User: What surface does this nanobody cover on its target, a glutaredoxin domain-containing protein from Clostridia?

Target: MDLINKFLGQEINITIYTSDTCTDCQAAKRFFSERGIDVNYKNIAEEKNREELKNKHGRMAVPTIIIGDKAILGFVDNKAQIIKLLRL

Starting nanobody: QVQLVESGGGLVQAGGSLRLSCAASERTLSDYNVGWFRQAPGKEREFVAAIIRGDDITDYADSVKGRFTISRDNNKNTISLQMNSLKPEDTAVYYCAAQSGRYFDWDVGAFDHWGQGTQVTVSS

Co-folded model of the target and the binder:
């Protein structure tokens, strides 16, 4: 089930591919949780999520942050871009 | 600083098996994502397999899936690559590589530490 957020009257679906030991992933989880933003987290421990990431986005990297149609590799280095994209 | 040394390469006939090992000094490999890459003459270095630190999630290139198995031995501070059903196309120098940092990325450019390589030659 995809979780849907509304920002300035637009519905935005956020998906993040993660692993449990990824510290950048934990930073992303804190950021969205602190702001009450719903995220569909897909843990790459599950093979279906690894295959989905490779097939849809061409690169096995975590965190891979999907906001609408945009894919962003990494959270901390891209935080300003993410804030702008979500108009936070 | 982690230093990586590969071993276990050699000459083998098609259909055979080899087990490569990657040993580390100075630091424990359990703190790193570790990957195996290979490079055939005249070709770019390509991803073969990786194992993620902490939870030991593994991933493989499609060309080796079902034939190669990456594993971690924390007691020996090593990462191994068991290579079964070898084909002449598997002939290459195999490199062990380690990645530190706060996110994981299997691209060749995302790995910071590299071994010297070990030659694997598969004869037909």
């Amino acid at each position: 089930m995809d979780l849907i957020n509304k920002f300035l009257g637009q519905e935005i679906n956020i998906t993040i591919y993660t692993s449990d030991t990824c510290t950048d992933c934990q930073a992303a989880k804190r950021f969205f949780s602190e702001r009450g933003i719903d995220v569909n987290y897909k843990n790459i421990a599950e093979e279906k999520n690894r295959e989905e990431l490779k097939n849809k986005h061409g690169r096995m990297a975590v965190p891979t942050i999907i906001i609408g149609d945009k894919a962003i590799l990494g959270f901390v280095d891209n935080k300003a871009q993410i804030i702008k994209l979500l108009r936070l | 600083q982690v230093q990586l040394v590969e071993s276990g390469g050699g000459l083998v006939q098609a259909g055979g098996s080899l087990r490569l090992s990657c040993a580390a000094s100075e630091r424990t490999l359990s703190d790193y994502n570790v990957g195996w890459f290979r490079q055939a003459p005249g070709k770019e270095r390509e991803f073969v397999a990786a194992i993620i630190r902490g939870d030991d999630i593994t991933d493989y290139a499609d060309s080796v899936k079902g034939r190669f198995t990456i594993s971690r031995d924390n007691n020996k501070n090593t990462i191994s690559l068991q290579m079964n059903s070898l084909k002449p196309e598997d002939t290459a120098v195999y490199y062990c590589a380690a990645q530190s940092g706060r996110y994981f990325d299997w691209d060749v450019g995302a790995f910071d530490h590299w071994g010297q390589g070990t030659q694997v030659t598969v004869s037909s």

Reply: Its CDR3 loop lies across target residues S19 to D24 and R59 to P63, while CDR2 reaches T21 and the stretch from I44 to K54. Numbering is sequential along each chain, and substitutions are always in the binder. All structures and binding outcomes here are computed, with none measured in a laboratory.

User: In round one, would an I52L, D55Q, D107W variant outcompete the starting design?

Reply: Plausibly not; they are predicted to be evenly matched. In CDR2, Q55 removes a negative charge near target D20 and hydrogen bonds to D20 and T21. Position 52 still only grazes the target, and W107 rests on target R59 as the aspartate does. CDR3 loses some packing, perhaps offsetting the gains. The starting design stays.

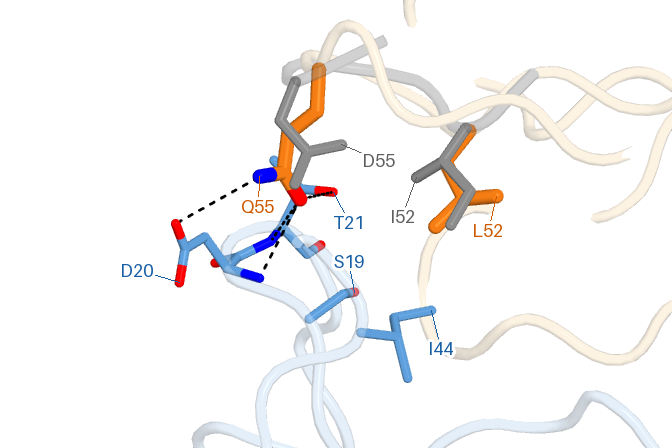
D55Q and I52L near target S19, D20, T21 and I44, with old side chains gray, new ones orange and target residues blue. In every panel, a dashed line is a polar contact in that particular model; a bond that most other predictions lack is treated as absent in the text.

User: Any binding penalty from R102Y?

Reply: Yes, a large predicted penalty. In CDR3, R102 forms salt bridges with target D24 and D77 and hydrogen bonds through its backbone to T23 and D24. The variant has no reliable pose, but a rigid, neutral ring probably suits this acidic patch poorly.

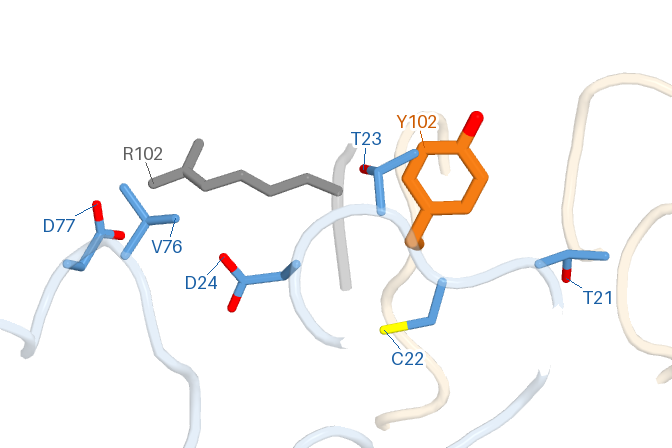
R102Y laid onto the earlier pose, near target T23, D24, V76 and D77.

User: Would switching to I52M, D55N and R102I improve our hit?

Reply: No, the prediction is a setback, with no dependable pose. Losing the positive charge at 102 may matter, but the two CDR2 substitutions near target T21 could contribute.

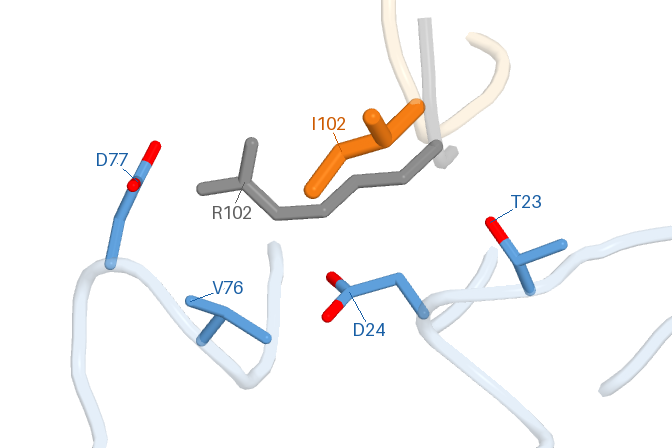
R102I beside target T23, D24, V76 and D77.

User: True or false: D55E makes the binder weaker.

Reply: False; predicted binding barely shifts. The longer glutamate adds hydrogen bonds to target S19, D20 and T21, yet still puts a negative charge beside D20. The extra bonds bring no evident benefit, so D55 stays.

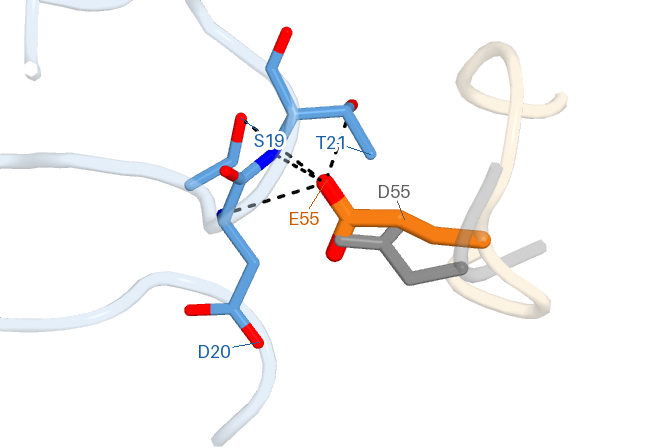
D55E beside target S19, D20 and T21.

User: Would R53W, F104Y and D105Y together outcompete the best design so far?

Reply: No, that variant is expected to lose. In the starting design, R53 hydrogen bonds through its backbone to target T21, F104 packs between target C22 and V62, and D105 pairs with target R59. With three substitutions and no trustworthy pose, the cause stays open.

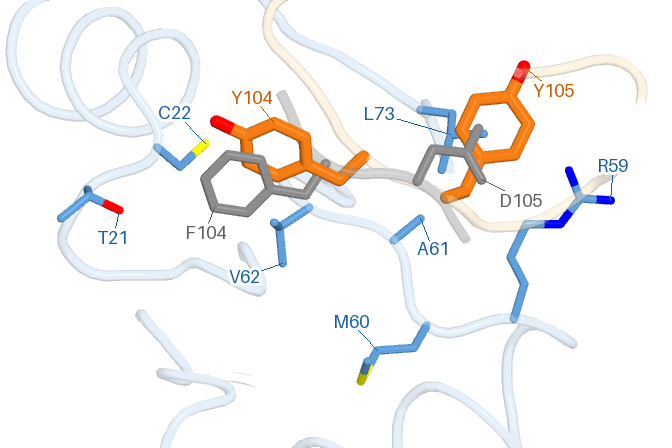
F104Y and D105Y among target T21, C22, R59, A61 and V62.

User: Do I57Y, T58S and F104L carry a binding penalty?

Reply: None is predicted, and no bonus either. Y57 keeps contact with target R50 but loses I44 and A45, and S58 makes no lasting contact. L104 trades packing on target S19, T21 and C22 for M60, keeping the backbone hydrogen bond to V62. An aromatic ring seems dispensable at 104. The starting design remains.

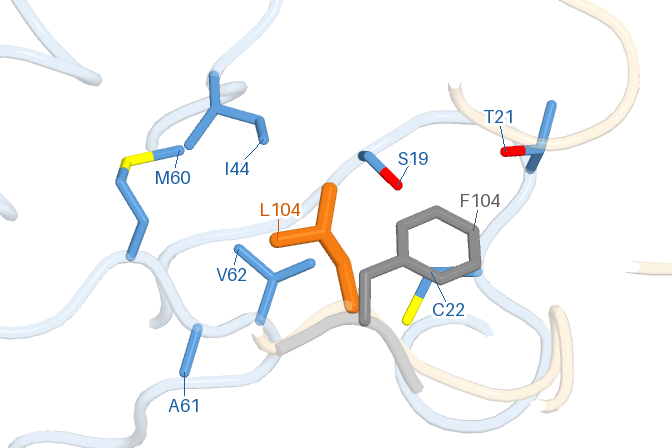
F104L among target S19, T21, C22, M60 and V62.

User: Would adopting T58D, R102L and D105E be an improvement?

Reply: No, a major setback is predicted, and no pose is convincing. Leucine cannot pair with target D24 or D77, which fits the earlier losses at 102. However, an added charge near target R50 or a longer acid facing R59 could also hurt.

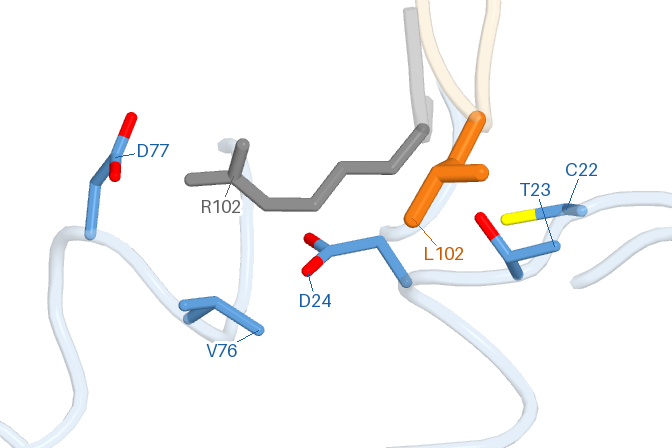
R102L laid onto the earlier pose, near target T23, D24, V76 and D77.

User: True or false: R102K weakens binding.

Reply: False; it hardly moves in the prediction. Lysine keeps only the backbone hydrogen bond to target D24, so arginine's salt bridges appear dispensable. A flexible, positive side chain near the acidic patch may be enough. R102 is retained.

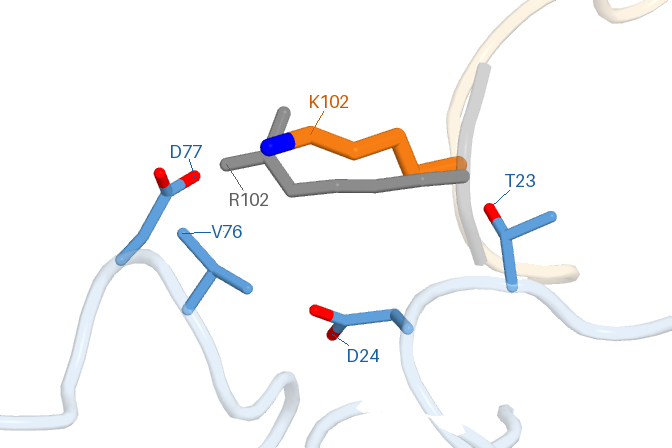
R102K near target T23, D24, V76 and D77.

User: Would an R53N, D55Q, I57M variant beat the best design so far?

Reply: No, it is predicted to lose, and its placement is uncertain. Q55 is tolerated in round one, so suspicion falls on changing R53 beside target T21 or I57 against I44, A45 and R50. Neither is tested alone.

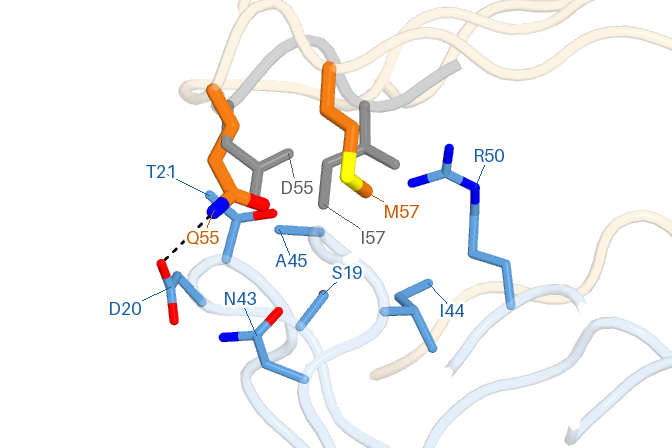
I57M and D55Q near target D20, T21, I44, A45 and R50.

User: Any penalty from Y103F, F104I and D105Y?

Reply: None; the model gives a bonus, making this the best design so far. F103 loosens the tyrosine's packing on target D24 and P63, while I104 concentrates on V62 and keeps its backbone bond. Y105 replaces the salt bridge to target R59 with a hydrogen bond and packing. Binder G101 also gains a backbone bond to target T23. CDR3 may sit better, though no single substitution can take the credit.

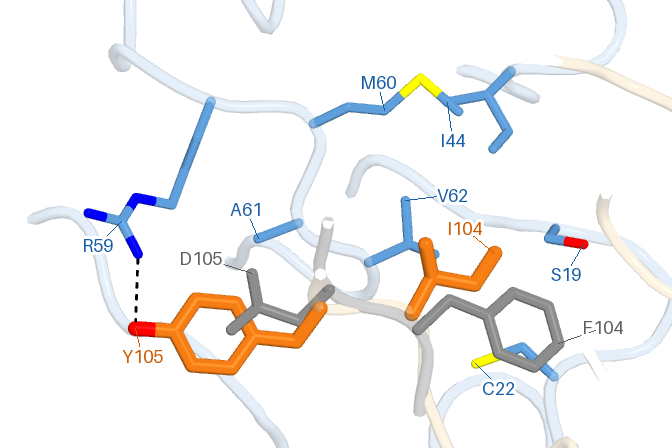
F104I and D105Y among target C22, R59, M60, A61 and V62.

User: Would adding Y105D to that design improve our hit?

Reply: Yes, a large predicted improvement, and it becomes the best design so far. Aspartate restores the salt bridge with target R59 and still packs on A61, suggesting that charge pairing serves better here than tyrosine's hydrogen bond. Binder D59 also gains a salt bridge to target R50. The previous gain therefore seems to come despite Y105. Y103F and F104I carry forward.

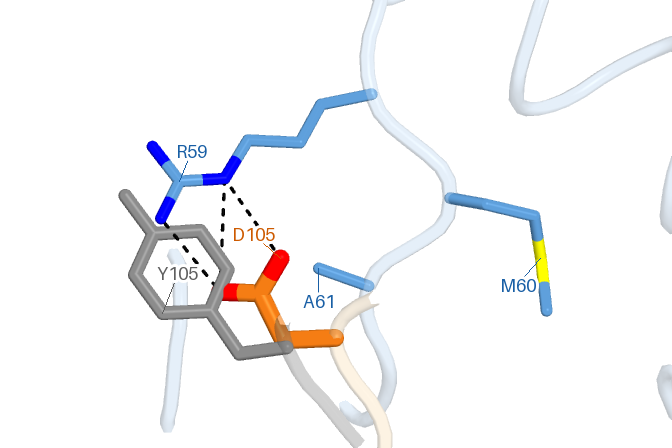
Y105D beside target R59, M60 and A61.

User: True or false: G54I, F103N and D105E make it a weaker binder.

Reply: True, much weaker by prediction, with no settled pose. Isoleucine adds bulk near target T21, asparagine removes the ring near V62 and P63, and glutamate lengthens the acid facing R59. Any of these could disturb the fit.

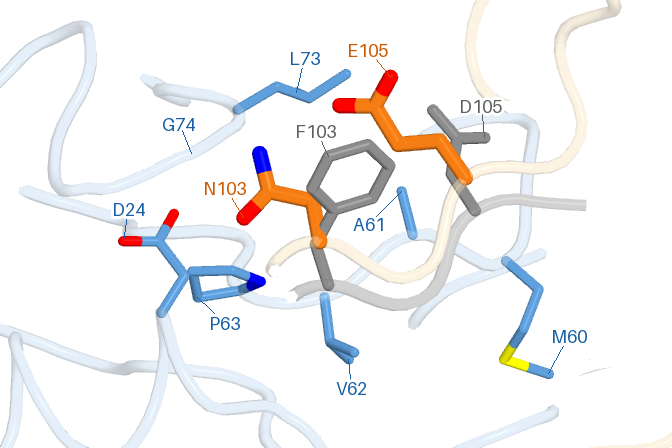
D105E and F103N near target D24, M60, A61, V62 and P63.

User: Would D55E, D59F and D105R together outcompete the best design so far?

Reply: No, they are expected to lose badly, and no pose is reliable. Phenylalanine cannot form binder D59's salt bridges with target R50 and K54, and R105 would set a positive charge against target R59. Both are likelier causes than D55E, which is neutral in the starting design.

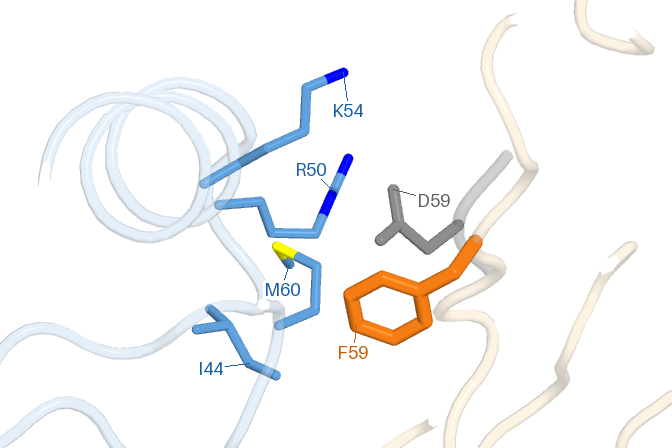
D59F near target I44, R50, K54 and M60.

User: Is there a binding cost to R53E, G54N and I57G?

Reply: Yes, a heavy predicted cost. E53 still touches target T21 but loses arginine's hydrogen bonds to it. N54 finds no stable contact, and G57 gives up the packing on target A45. CDR2 seems to lose its grip at two places, though the effects cannot be separated.

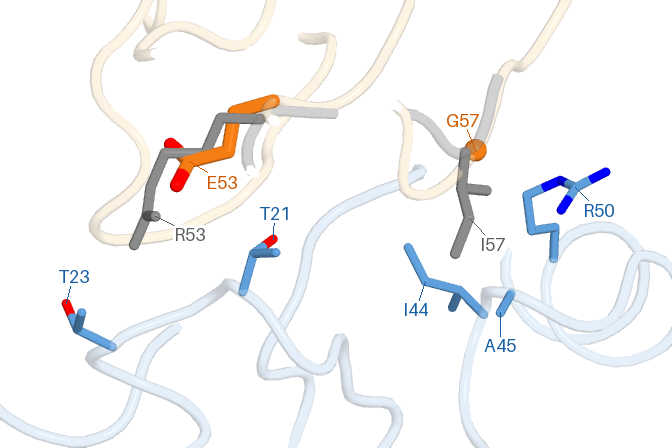
R53E and I57G near target T21, I44, A45 and R50.

User: Would swapping in D59N improve the design?

Reply: No, it is a large setback in the model. Asparagine is about the same size as aspartate but neutral. It loses the salt bridges to target R50 and K54 and only brushes M60. Binder D62 picks up target K54, apparently without compensating. This lone substitution strongly suggests that the charge at 59 matters.

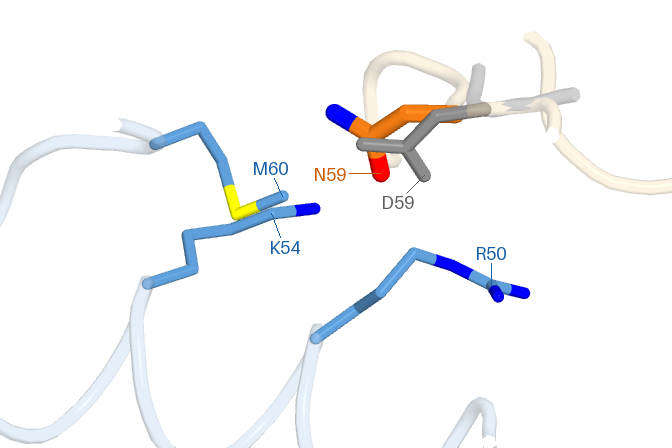
D59N near target R50, K54 and M60.

User: True or false: I57T, T58G and W106K weaken the binder.

Reply: True; predicted binding drops sharply, and the binder adopts a different pose. W106 packs on target M60 and bonds to its backbone, whereas K106 pairs with target D24 and D77. T57 loses target A45, and it and G58 barely reach the surface. The new salt bridges apparently cannot replace the earlier fit.

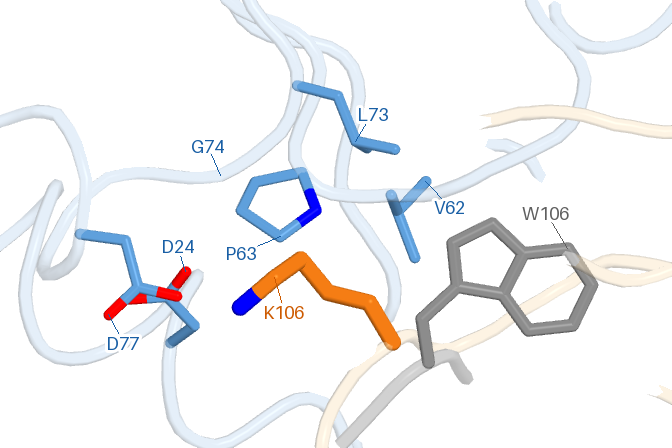
W106K near target D24, P63, L73, G74 and D77, with the old binder laid onto the new pose.

User: Would an R53T, D59Y, I104L variant outcompete the best design so far?

Reply: No, it is predicted to fall far behind. T53 loses target T21, and Y59 packs on target K54 and M60 without salt bridges. L104 holds target V62 but loses C22, and the backbone bonds from binder 101 and 102 to target T23 disappear. The lost charge at 59 is a likely contributor, given D59N.

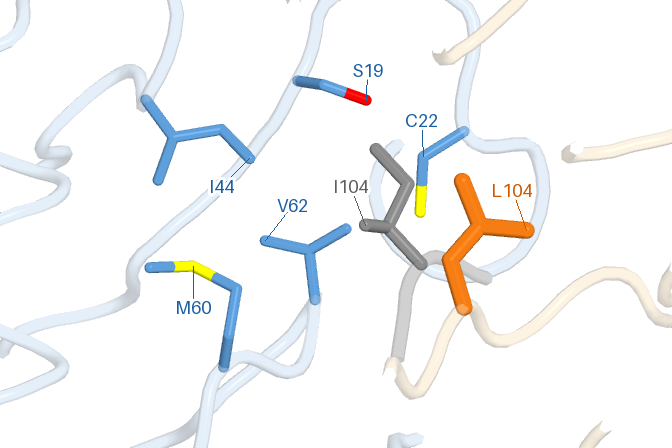
I104L among target S19, C22, I44, M60 and V62.

User: Any penalty from D59W, G101S and D105R?

Reply: Yes, a severe one is predicted, with no credible pose. Both aspartates facing target R50, K54 and R59 are gone, which probably explains much of it. Serine also adds a side chain where G101 bonds to target T23.

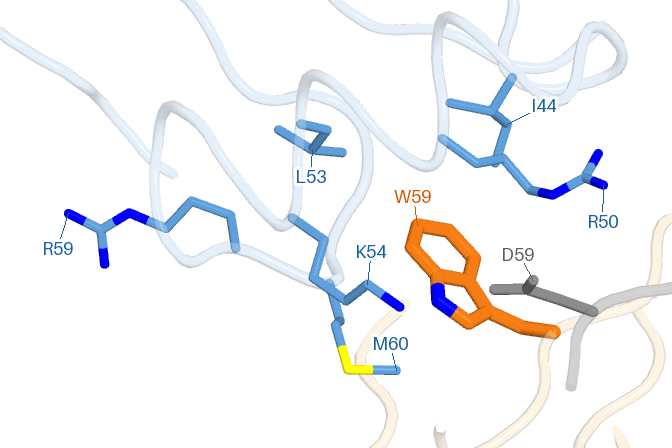
D59W near target R50, L53, K54, R59 and M60.

User: Which design is best overall, and what does this target want?

Reply: The best is the round eleven design, differing from the start by Y103F and F104I. It is predicted to bind far better, with a confidently modelled interface.

Final design: QVQLVESGGGLVQAGGSLRLSCAASERTLSDYNVGWFRQAPGKEREFVAAIIRGDDITDYADSVKGRFTISRDNNKNTISLQMNSLKPEDTAVYYCAAQSGRFIDWDVGAFDHWGQGTQVTVSS

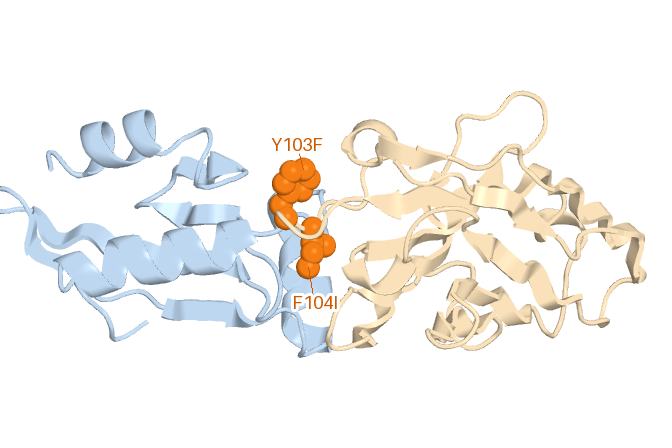
The final complex, with the target pale blue, the binder pale orange and side chains that differ from the start as orange spheres.

The predictions favor aspartates at binder 59 and 105, facing target R50 and K54 and target R59 respectively; single substitutions support both. They also favor a CDR3 whose backbone bonds to target T23, D24, M60 and V62. Within it, 102 suits arginine or lysine, and F103 with I104 works as a pair, the isoleucine packing on target C22 and V62.

Keeping binder R53, I57, G101 and W106 looks prudent, although they change only in combinations. Extra hydrogen bonds from position 55 bring no predicted gain. The main things to avoid are neutralizing either key aspartate, replacing the positive side chain at 102 with a neutral, bulky one, and trading the established pose for new salt bridges elsewhere.